# Fitting a nanobody to the helices of ComFB

The site on competence protein ComFB poses a problem of mixed chemistry. Its largely helical surface places valines and leucines, which favor burial, among lysines, glutamates and threonines, whose polar groups need water or hydrogen-bond partners. A binder has to accommodate both.

Target sequence: MGLLNENITKEEQNEMILANTAEELVIMTVNEVISKIDMCSCDICKLNACAIALNKLEPHYVTTTRGKLLAKIITEKMNYHTEVLVEVTKALLAVKENPLH

Starting nanobody (VHH) sequence: QVQLVESGGGLVQAGGSLRLSCAASGYVSGILAAGWFRQAPGKEREGVAAMIPETEITLYADSVKGRFTISRDKGKNTVYLQMDSLKPEDTATYYCAAGQLENPTAEYDHWGQGTQVTVSS

Backbone model:
């Protein structure tokens, strides 16, 4: 498992990737929602919220740039986007009550 | 424990407007998300609009953007769907849905019984 990741250089990853496309939507959503909640917005709080939300969301792993584009279309559909928004909001409220900094 | 009741449906001509209401009653606390769904005969239920009450962030299906607006009345525990520029393809049963913070497994765990919207040409 680790051997595949270790054998792929950053330049080679431009053509073959291992990515969970939910991460991009979660990161964007955390940045949007945290600005509307009275809480700490440091990178620690943002990343902890991302991790909490991602651990509760169905992942969408892809291994090619074409697969990433197709998965983005799926993850931007309203039902999944709403699920992400809900889990991100829950995560940020949890971090607000117990920040780790 | 939360009970959702939709109202405001009816028959309207294309280009017209309707305003749906969803009143929440019973133990109403910790509502994290509210939304509207619709289902036409022979089709799957689809999400139309969603809102996070705490932040008032809203999301819309592409087919209704610019025509439909979700909003709420904080004091009345009521969520609205303003539907403008209605088209015959908007004909469906519309359902209100809500999710509470304490439900760890679903974003929507309470559903209304539905209200019919029919748009004639």

Every structure and outcome here is a prediction, and none comes from measurement. Each variant is compared with the parent sequence, meaning the best design so far. Numbering runs sequentially along each chain and follows no antibody scheme.

## 1. L to M at position 59

Applied to this binder, L to M at position 59 is predicted to be severely detrimental to binding. In CDR2, the leucine rests against target H81, T82 and L85; with methionine, no reliable binding pose emerges. Both are hydrophobic, so leucine's branched shape may be what matters. L59 stays.

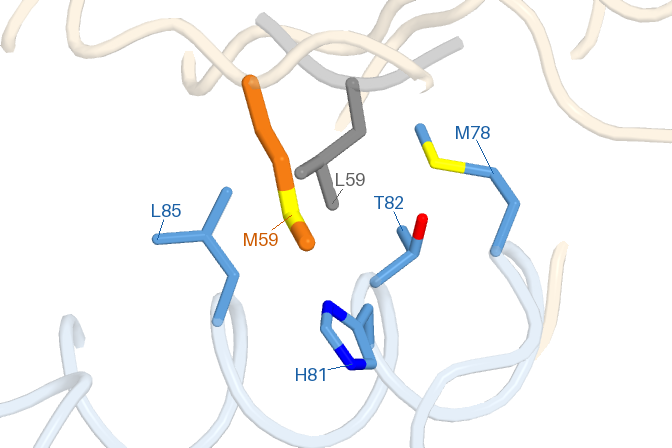
L to M at position 59, with the old side chain gray, the new one orange, and target M78, H81, T82 and L85 blue. The close-ups each come from a single predicted structure, whose polar contacts are dashed; a bond that most other predictions lack is treated as absent in the text.

## 2. A to L at position 33

For the variant with A to L at position 33, we'd expect stronger binding than the parent sequence's. The CDR1 alanine only grazes target V86, whereas leucine packs against both T82 and V86, probably filling spare room. Binder L101 gains contact with target K90, and binder Y108 loses its packing on target T82. The mutation is carried forward.

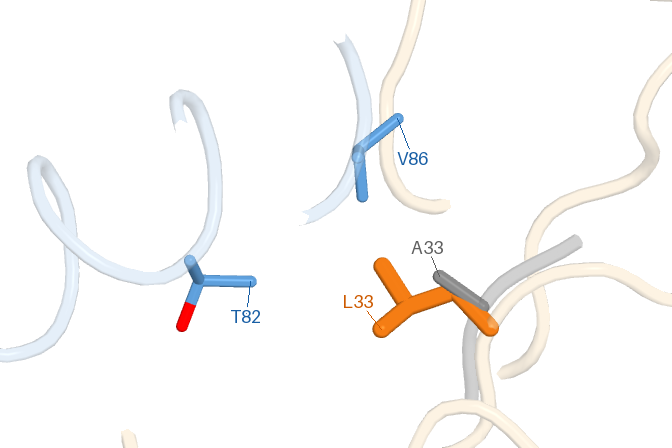
A to L at position 33, with target T82 and V86.

## 3. L to D at position 32

Taken on its own, L to D at position 32 appears to disfavor binding in the prediction. This CDR1 leucine lies against target T89 and K90, but aspartate holds no lasting contact, even with a lysine nearby. Gains elsewhere do not compensate: binder L59 reaches target M78, while binder L101 meets target V86 and forms a backbone hydrogen bond to target K90. L32 stays.

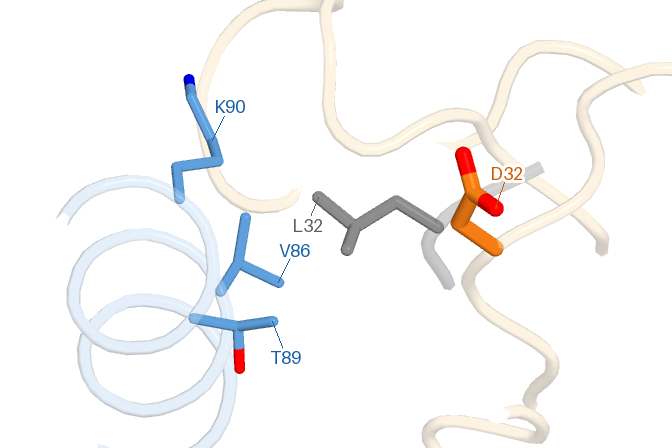
L to D at position 32, with target V86, T89 and K90.

## 4. L to S at position 32

The predicted verdict on L to S at position 32 is a loss. Serine also gives up target T89 and K90, although binder I31 picks up target L93. Since serine is uncharged, missing nonpolar bulk could explain both this result and aspartate's. The parent sequence stands.

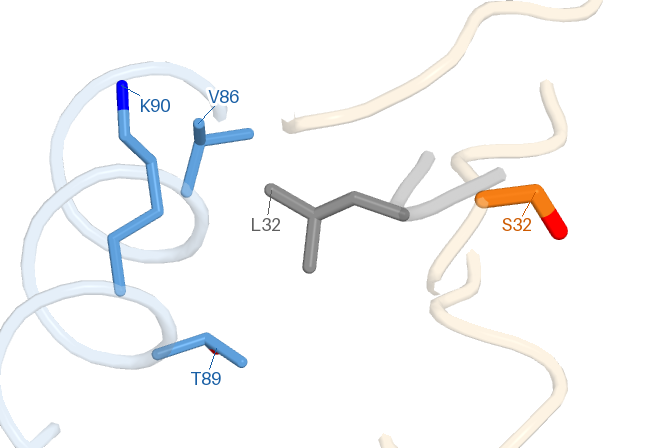
L to S at position 32, beside target V86, T89 and K90.

## 5. E to I at position 54

In this binder, E to I at position 54 is predicted to benefit binding. The CDR2 glutamate hardly reaches target L93, while isoleucine packs against it, plausibly a better partner for a nonpolar side chain. In CDR3, T105 gains a backbone hydrogen bond to target K90, A106 meets target E83 and E87, and L101 stops packing on target K90. I54 joins the parent sequence.

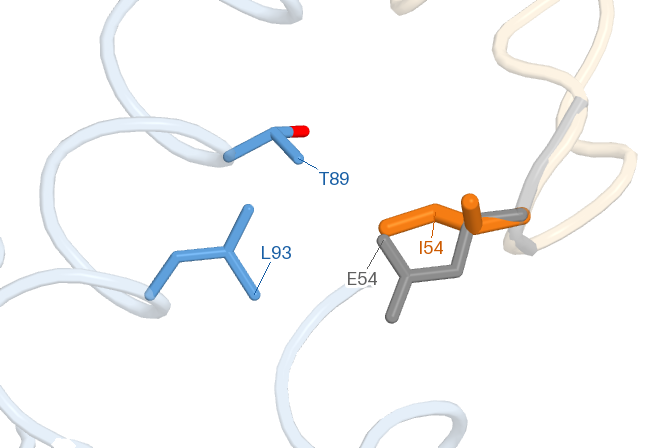
E to I at position 54, with target T89 and L93.

## 6. L to F at position 59

With L to F at position 59, we'd expect far weaker binding than the parent sequence's. Leucine's fit against target H81, T82 and L85 gives way to a complex that cannot be placed with confidence. Alongside the methionine result, this suggests a space that rejects longer side chains, flexible or rigid. L59 is retained.

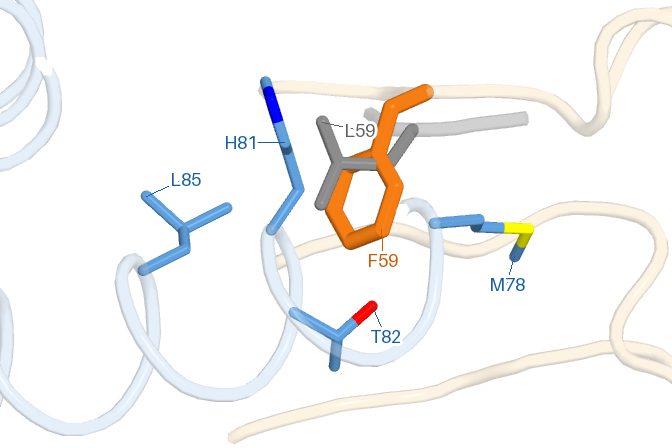
L to F at position 59, with target M78, H81, T82 and L85.

## 7. G to L at position 99

By itself, G to L at position 99 appears to favor binding in the model. The CDR3 glycine has no stable target contact; leucine supplies a side chain that reaches target V86. Covering more of that valine seems to outweigh the contact lost between binder A106 and target E87. This variant becomes the parent sequence.

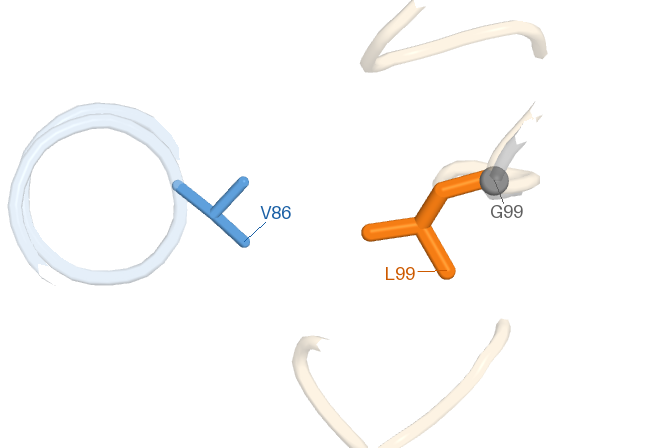
G to L at position 99, with target V86.

## 8. T to Q at position 55

For T to Q at position 55, the computed verdict is a large loss. The CDR2 threonine sits against target K36, and the glutamine variant yields no dependable pose. A longer side chain may fit poorly here, though there are no reliable contacts to confirm it. T55 stays.

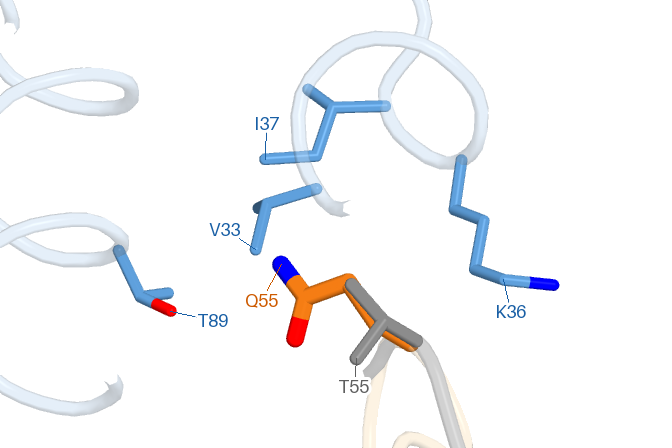
T to Q at position 55, overlaid on the parent sequence's pose, with target V33, K36, I37 and T89.

## 9. I to F at position 52

Applied here, I to F at position 52 is predicted to be neutral for binding. The ring keeps this CDR2 position's contact with target L85 and adds V86, while binder L59 reaches target M78. However, binder L33, I54 and I57 lose target V86, L93 and V33, respectively. The extra bulk seems only to redistribute packing, and I52 stays.

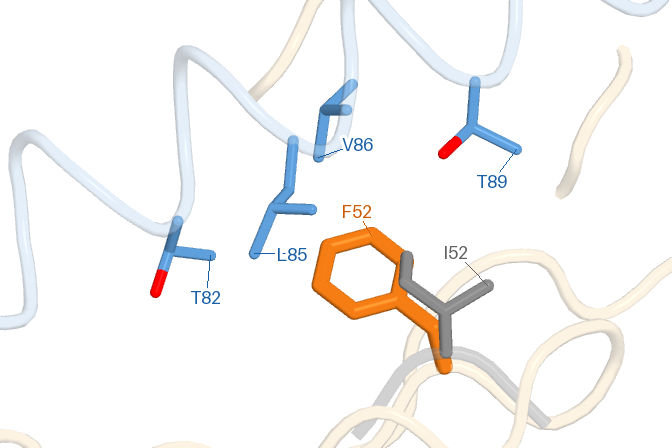
I to F at position 52, with target T82, L85, V86 and T89.

## 10. Y to L at position 108

For Y to L at position 108, we'd expect weaker binding than the parent sequence's. The CDR3 tyrosine only brushes target T82, and leucine makes no persistent contact. So small a difference hardly explains the loss; the ring may help support the loop. Y108 is kept.

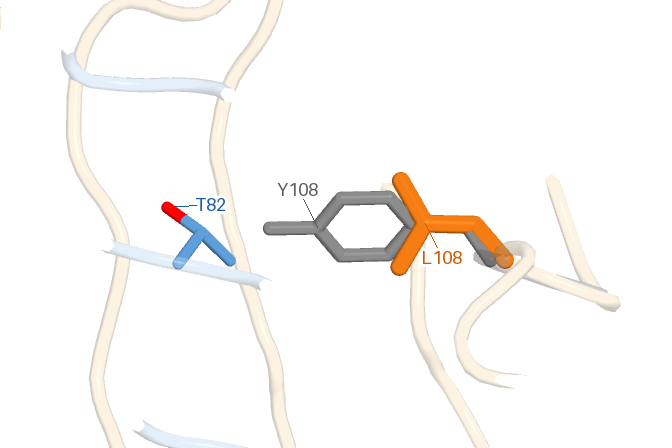
Y to L at position 108, with target T82.

## 11. L to I at position 33

On its own, L to I at position 33 appears binding-neutral in the prediction. Isoleucine keeps target V86 but releases T82, against which binder Y108 now packs. That exchange may account for the even result. The parent sequence retains L33.

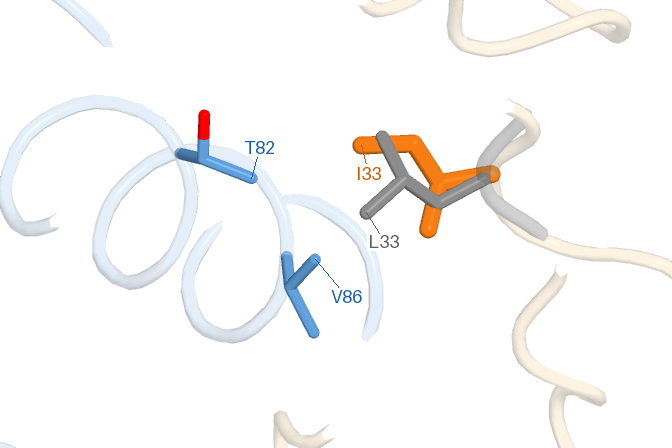
L to I at position 33, with target T82 and V86.

## 12. T to I at position 55

The modelled verdict on T to I at position 55 is a loss. Isoleucine keeps target K36 and adds V33 and I37, while binder I52 gains target V86 and binder A106 gains target E87. Yet binder I54 loses target L93, and binder I57 loses target V33. As with glutamine, the side chain may be too large, here apparently at its neighbors' expense. T55 remains.

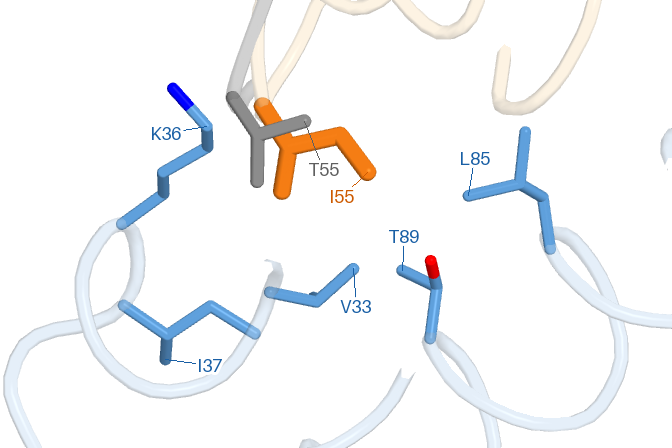
T to I at position 55, with target V33, K36, I37, L85 and T89.

## 13. L to I at position 32

In this binder, L to I at position 32 is predicted to be neutral for binding. Isoleucine preserves the packing on target T89 and K90 that aspartate and serine lose. Either hydrocarbon isomer presumably suits the threonine's methyl group and the lysine's carbon chain. L32 stays.

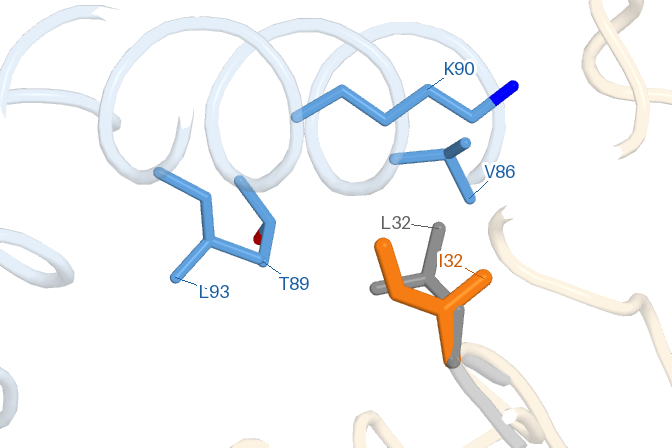
L to I at position 32, with target V86, T89, K90 and L93.

## 14. A to S at position 50

With A to S at position 50, we'd expect binding on par with the parent sequence's. The CDR2 alanine skims target M78 and T82, and serine forms a hydrogen bond to that threonine. The bond may only repay the cost of taking the hydroxyl out of water. A50 is kept.

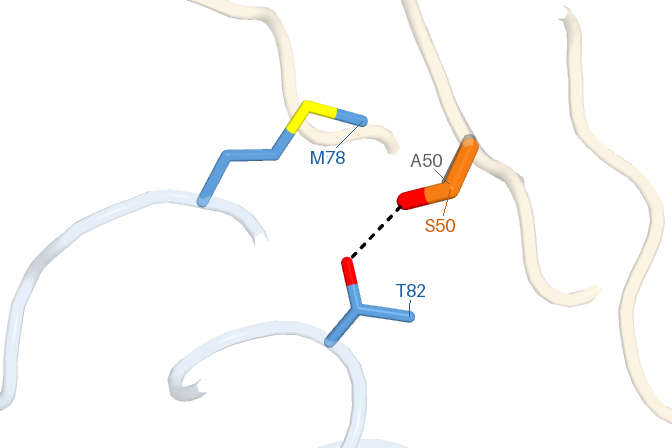
A to S at position 50, with target M78 and T82.

## 15. N to L at position 103

Taken alone, N to L at position 103 appears to strongly disfavor binding in the model. The CDR3 asparagine makes a backbone hydrogen bond to target K90, while leucine has no consistent contact. Binder T105 also loses its backbone bond to that lysine, and binder A106 leaves target V86. Leucine has the same backbone groups, so a change in loop shape is a plausible cause. N103 stays.

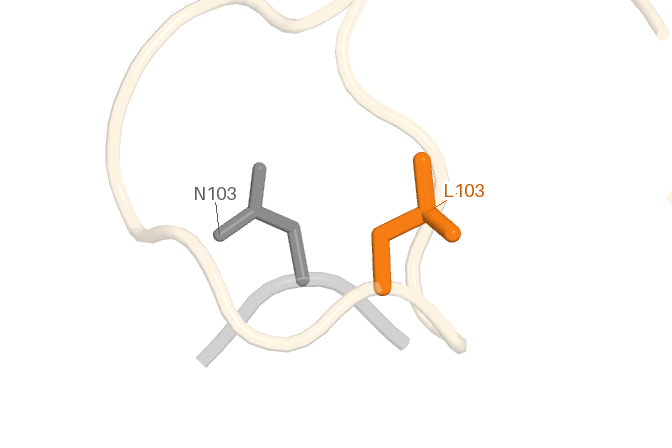
N to L at position 103, with no target residue near enough to draw.

## 16. L to A at position 101

For L to A at position 101, the predicted verdict is neutral. In the current parent sequence, this CDR3 leucine makes only glancing contact with target K90 and L93, and alanine still grazes the lysine. There seems to be little packing to lose. L101 remains.

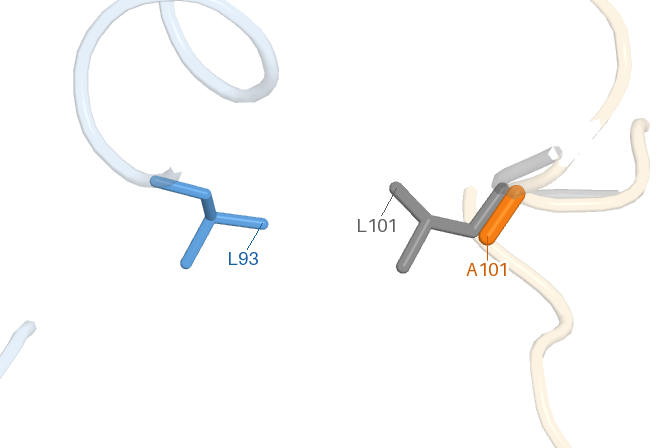
L to A at position 101, with target L93.

## 17. N to Q at position 103

Applied to this binder, N to Q at position 103 is predicted to leave binding about the same. The backbone hydrogen bond to target K90 survives. The contrast with leucine suggests that a polar amide of either length supports the loop's shape. N103 is retained.

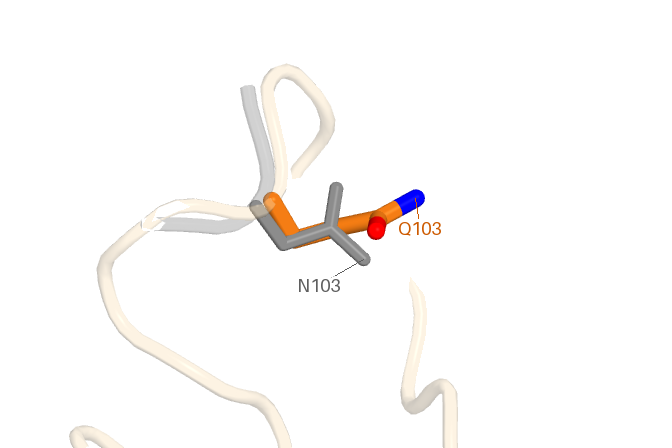
N to Q at position 103, with no target residue within drawing distance.

## 18. L to I at position 59

For L to I at position 59, we'd expect binding comparable to the parent sequence's. Isoleucine holds target H81, T82 and L85 and adds M78 without evident benefit. Its tolerance, unlike that of methionine or phenylalanine, points to a preference for compact, branched aliphatic side chains. L59 stays.

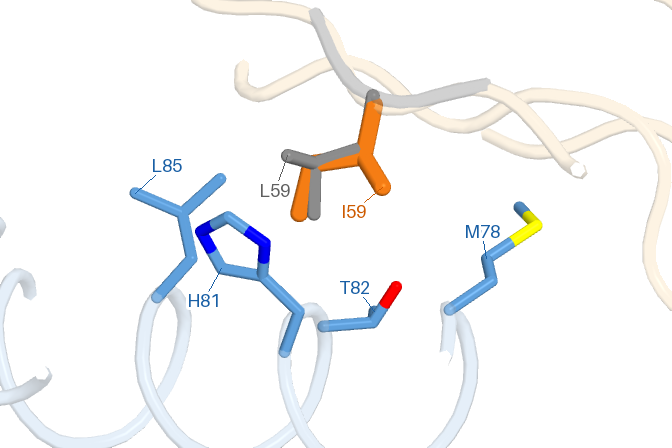
L to I at position 59, with target M78, H81, T82 and L85.

## 19. L to T at position 32

On its own, L to T at position 32 appears to disfavor binding in the prediction. Threonine gives up target T89 and K90 and merely brushes V86; a new backbone hydrogen bond between binder P104 and target K90 does not make up for it. Threonine branches like isoleucine, so its smaller size and polarity are the likelier problems. L32 is kept.

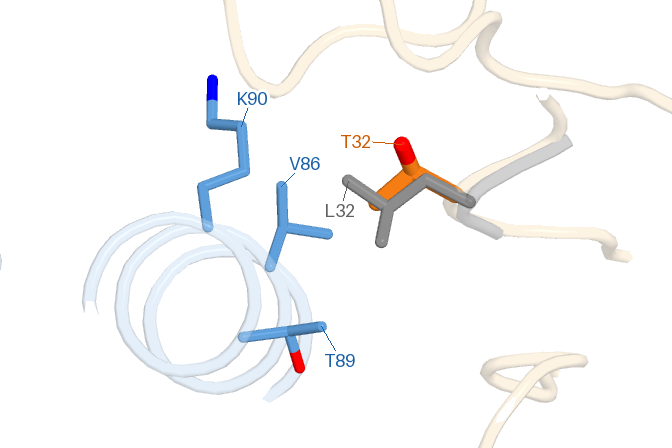
L to T at position 32, with target V86, T89 and K90.

## What this target wants from a binder

The best design carries A to L at position 33, E to I at position 54 and G to L at position 99. It is predicted to bind far better than the starting nanobody, with a confidently modelled interface.

Final sequence: QVQLVESGGGLVQAGGSLRLSCAASGYVSGILLAGWFRQAPGKEREGVAAMIPITEITLYADSVKGRFTISRDKGKNTVYLQMDSLKPEDTATYYCAALQLENPTAEYDHWGQGTQVTVSS

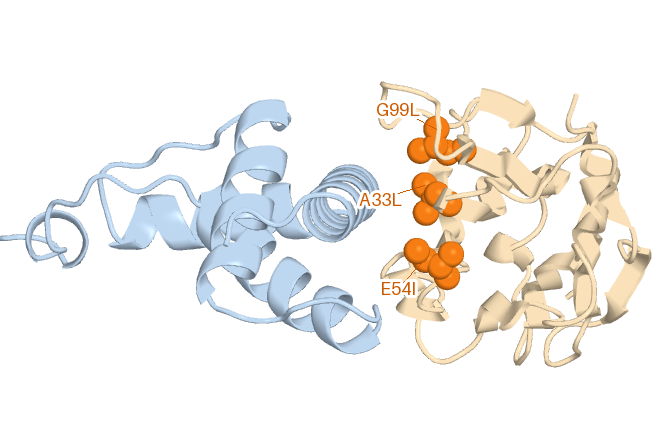
The final complex, with the target pale blue, the binder pale orange, and side chains that differ from the start as orange spheres.

The predictions favor branched aliphatic side chains across the target's helices. Binder L33 covers target T82 and V86, binder L99 shares that valine, and binder I54 covers target L93. Each replaces a residue that makes little or no contact. Position 32 wants leucine or isoleucine against target T89 and K90, as does position 59 against target H81, T82 and L85.

Elsewhere in CDR2, I52 meets target L85, and the small T55 is the best residue tried against target K36. Binder I57 spans target E32, V33, K36 and L85, though no variant tests it. In CDR3, the predictions favor an amide side chain at position 103, with backbone hydrogen bonds from positions 103 and 105 to target K90 and binder A106 against target V86. Tyrosine is preferred to leucine at position 108 despite its marginal contact.

The predictions argue against small polar or acidic residues at binder position 32, methionine or phenylalanine at 59, larger residues at 55, and leucine at 103. Extra contacts alone, whether from a ring at 52 or a hydroxyl at 50, bring no predicted gain. What the predictions favor is new nonpolar packing where the binder leaves the target's valine or leucine surface poorly covered.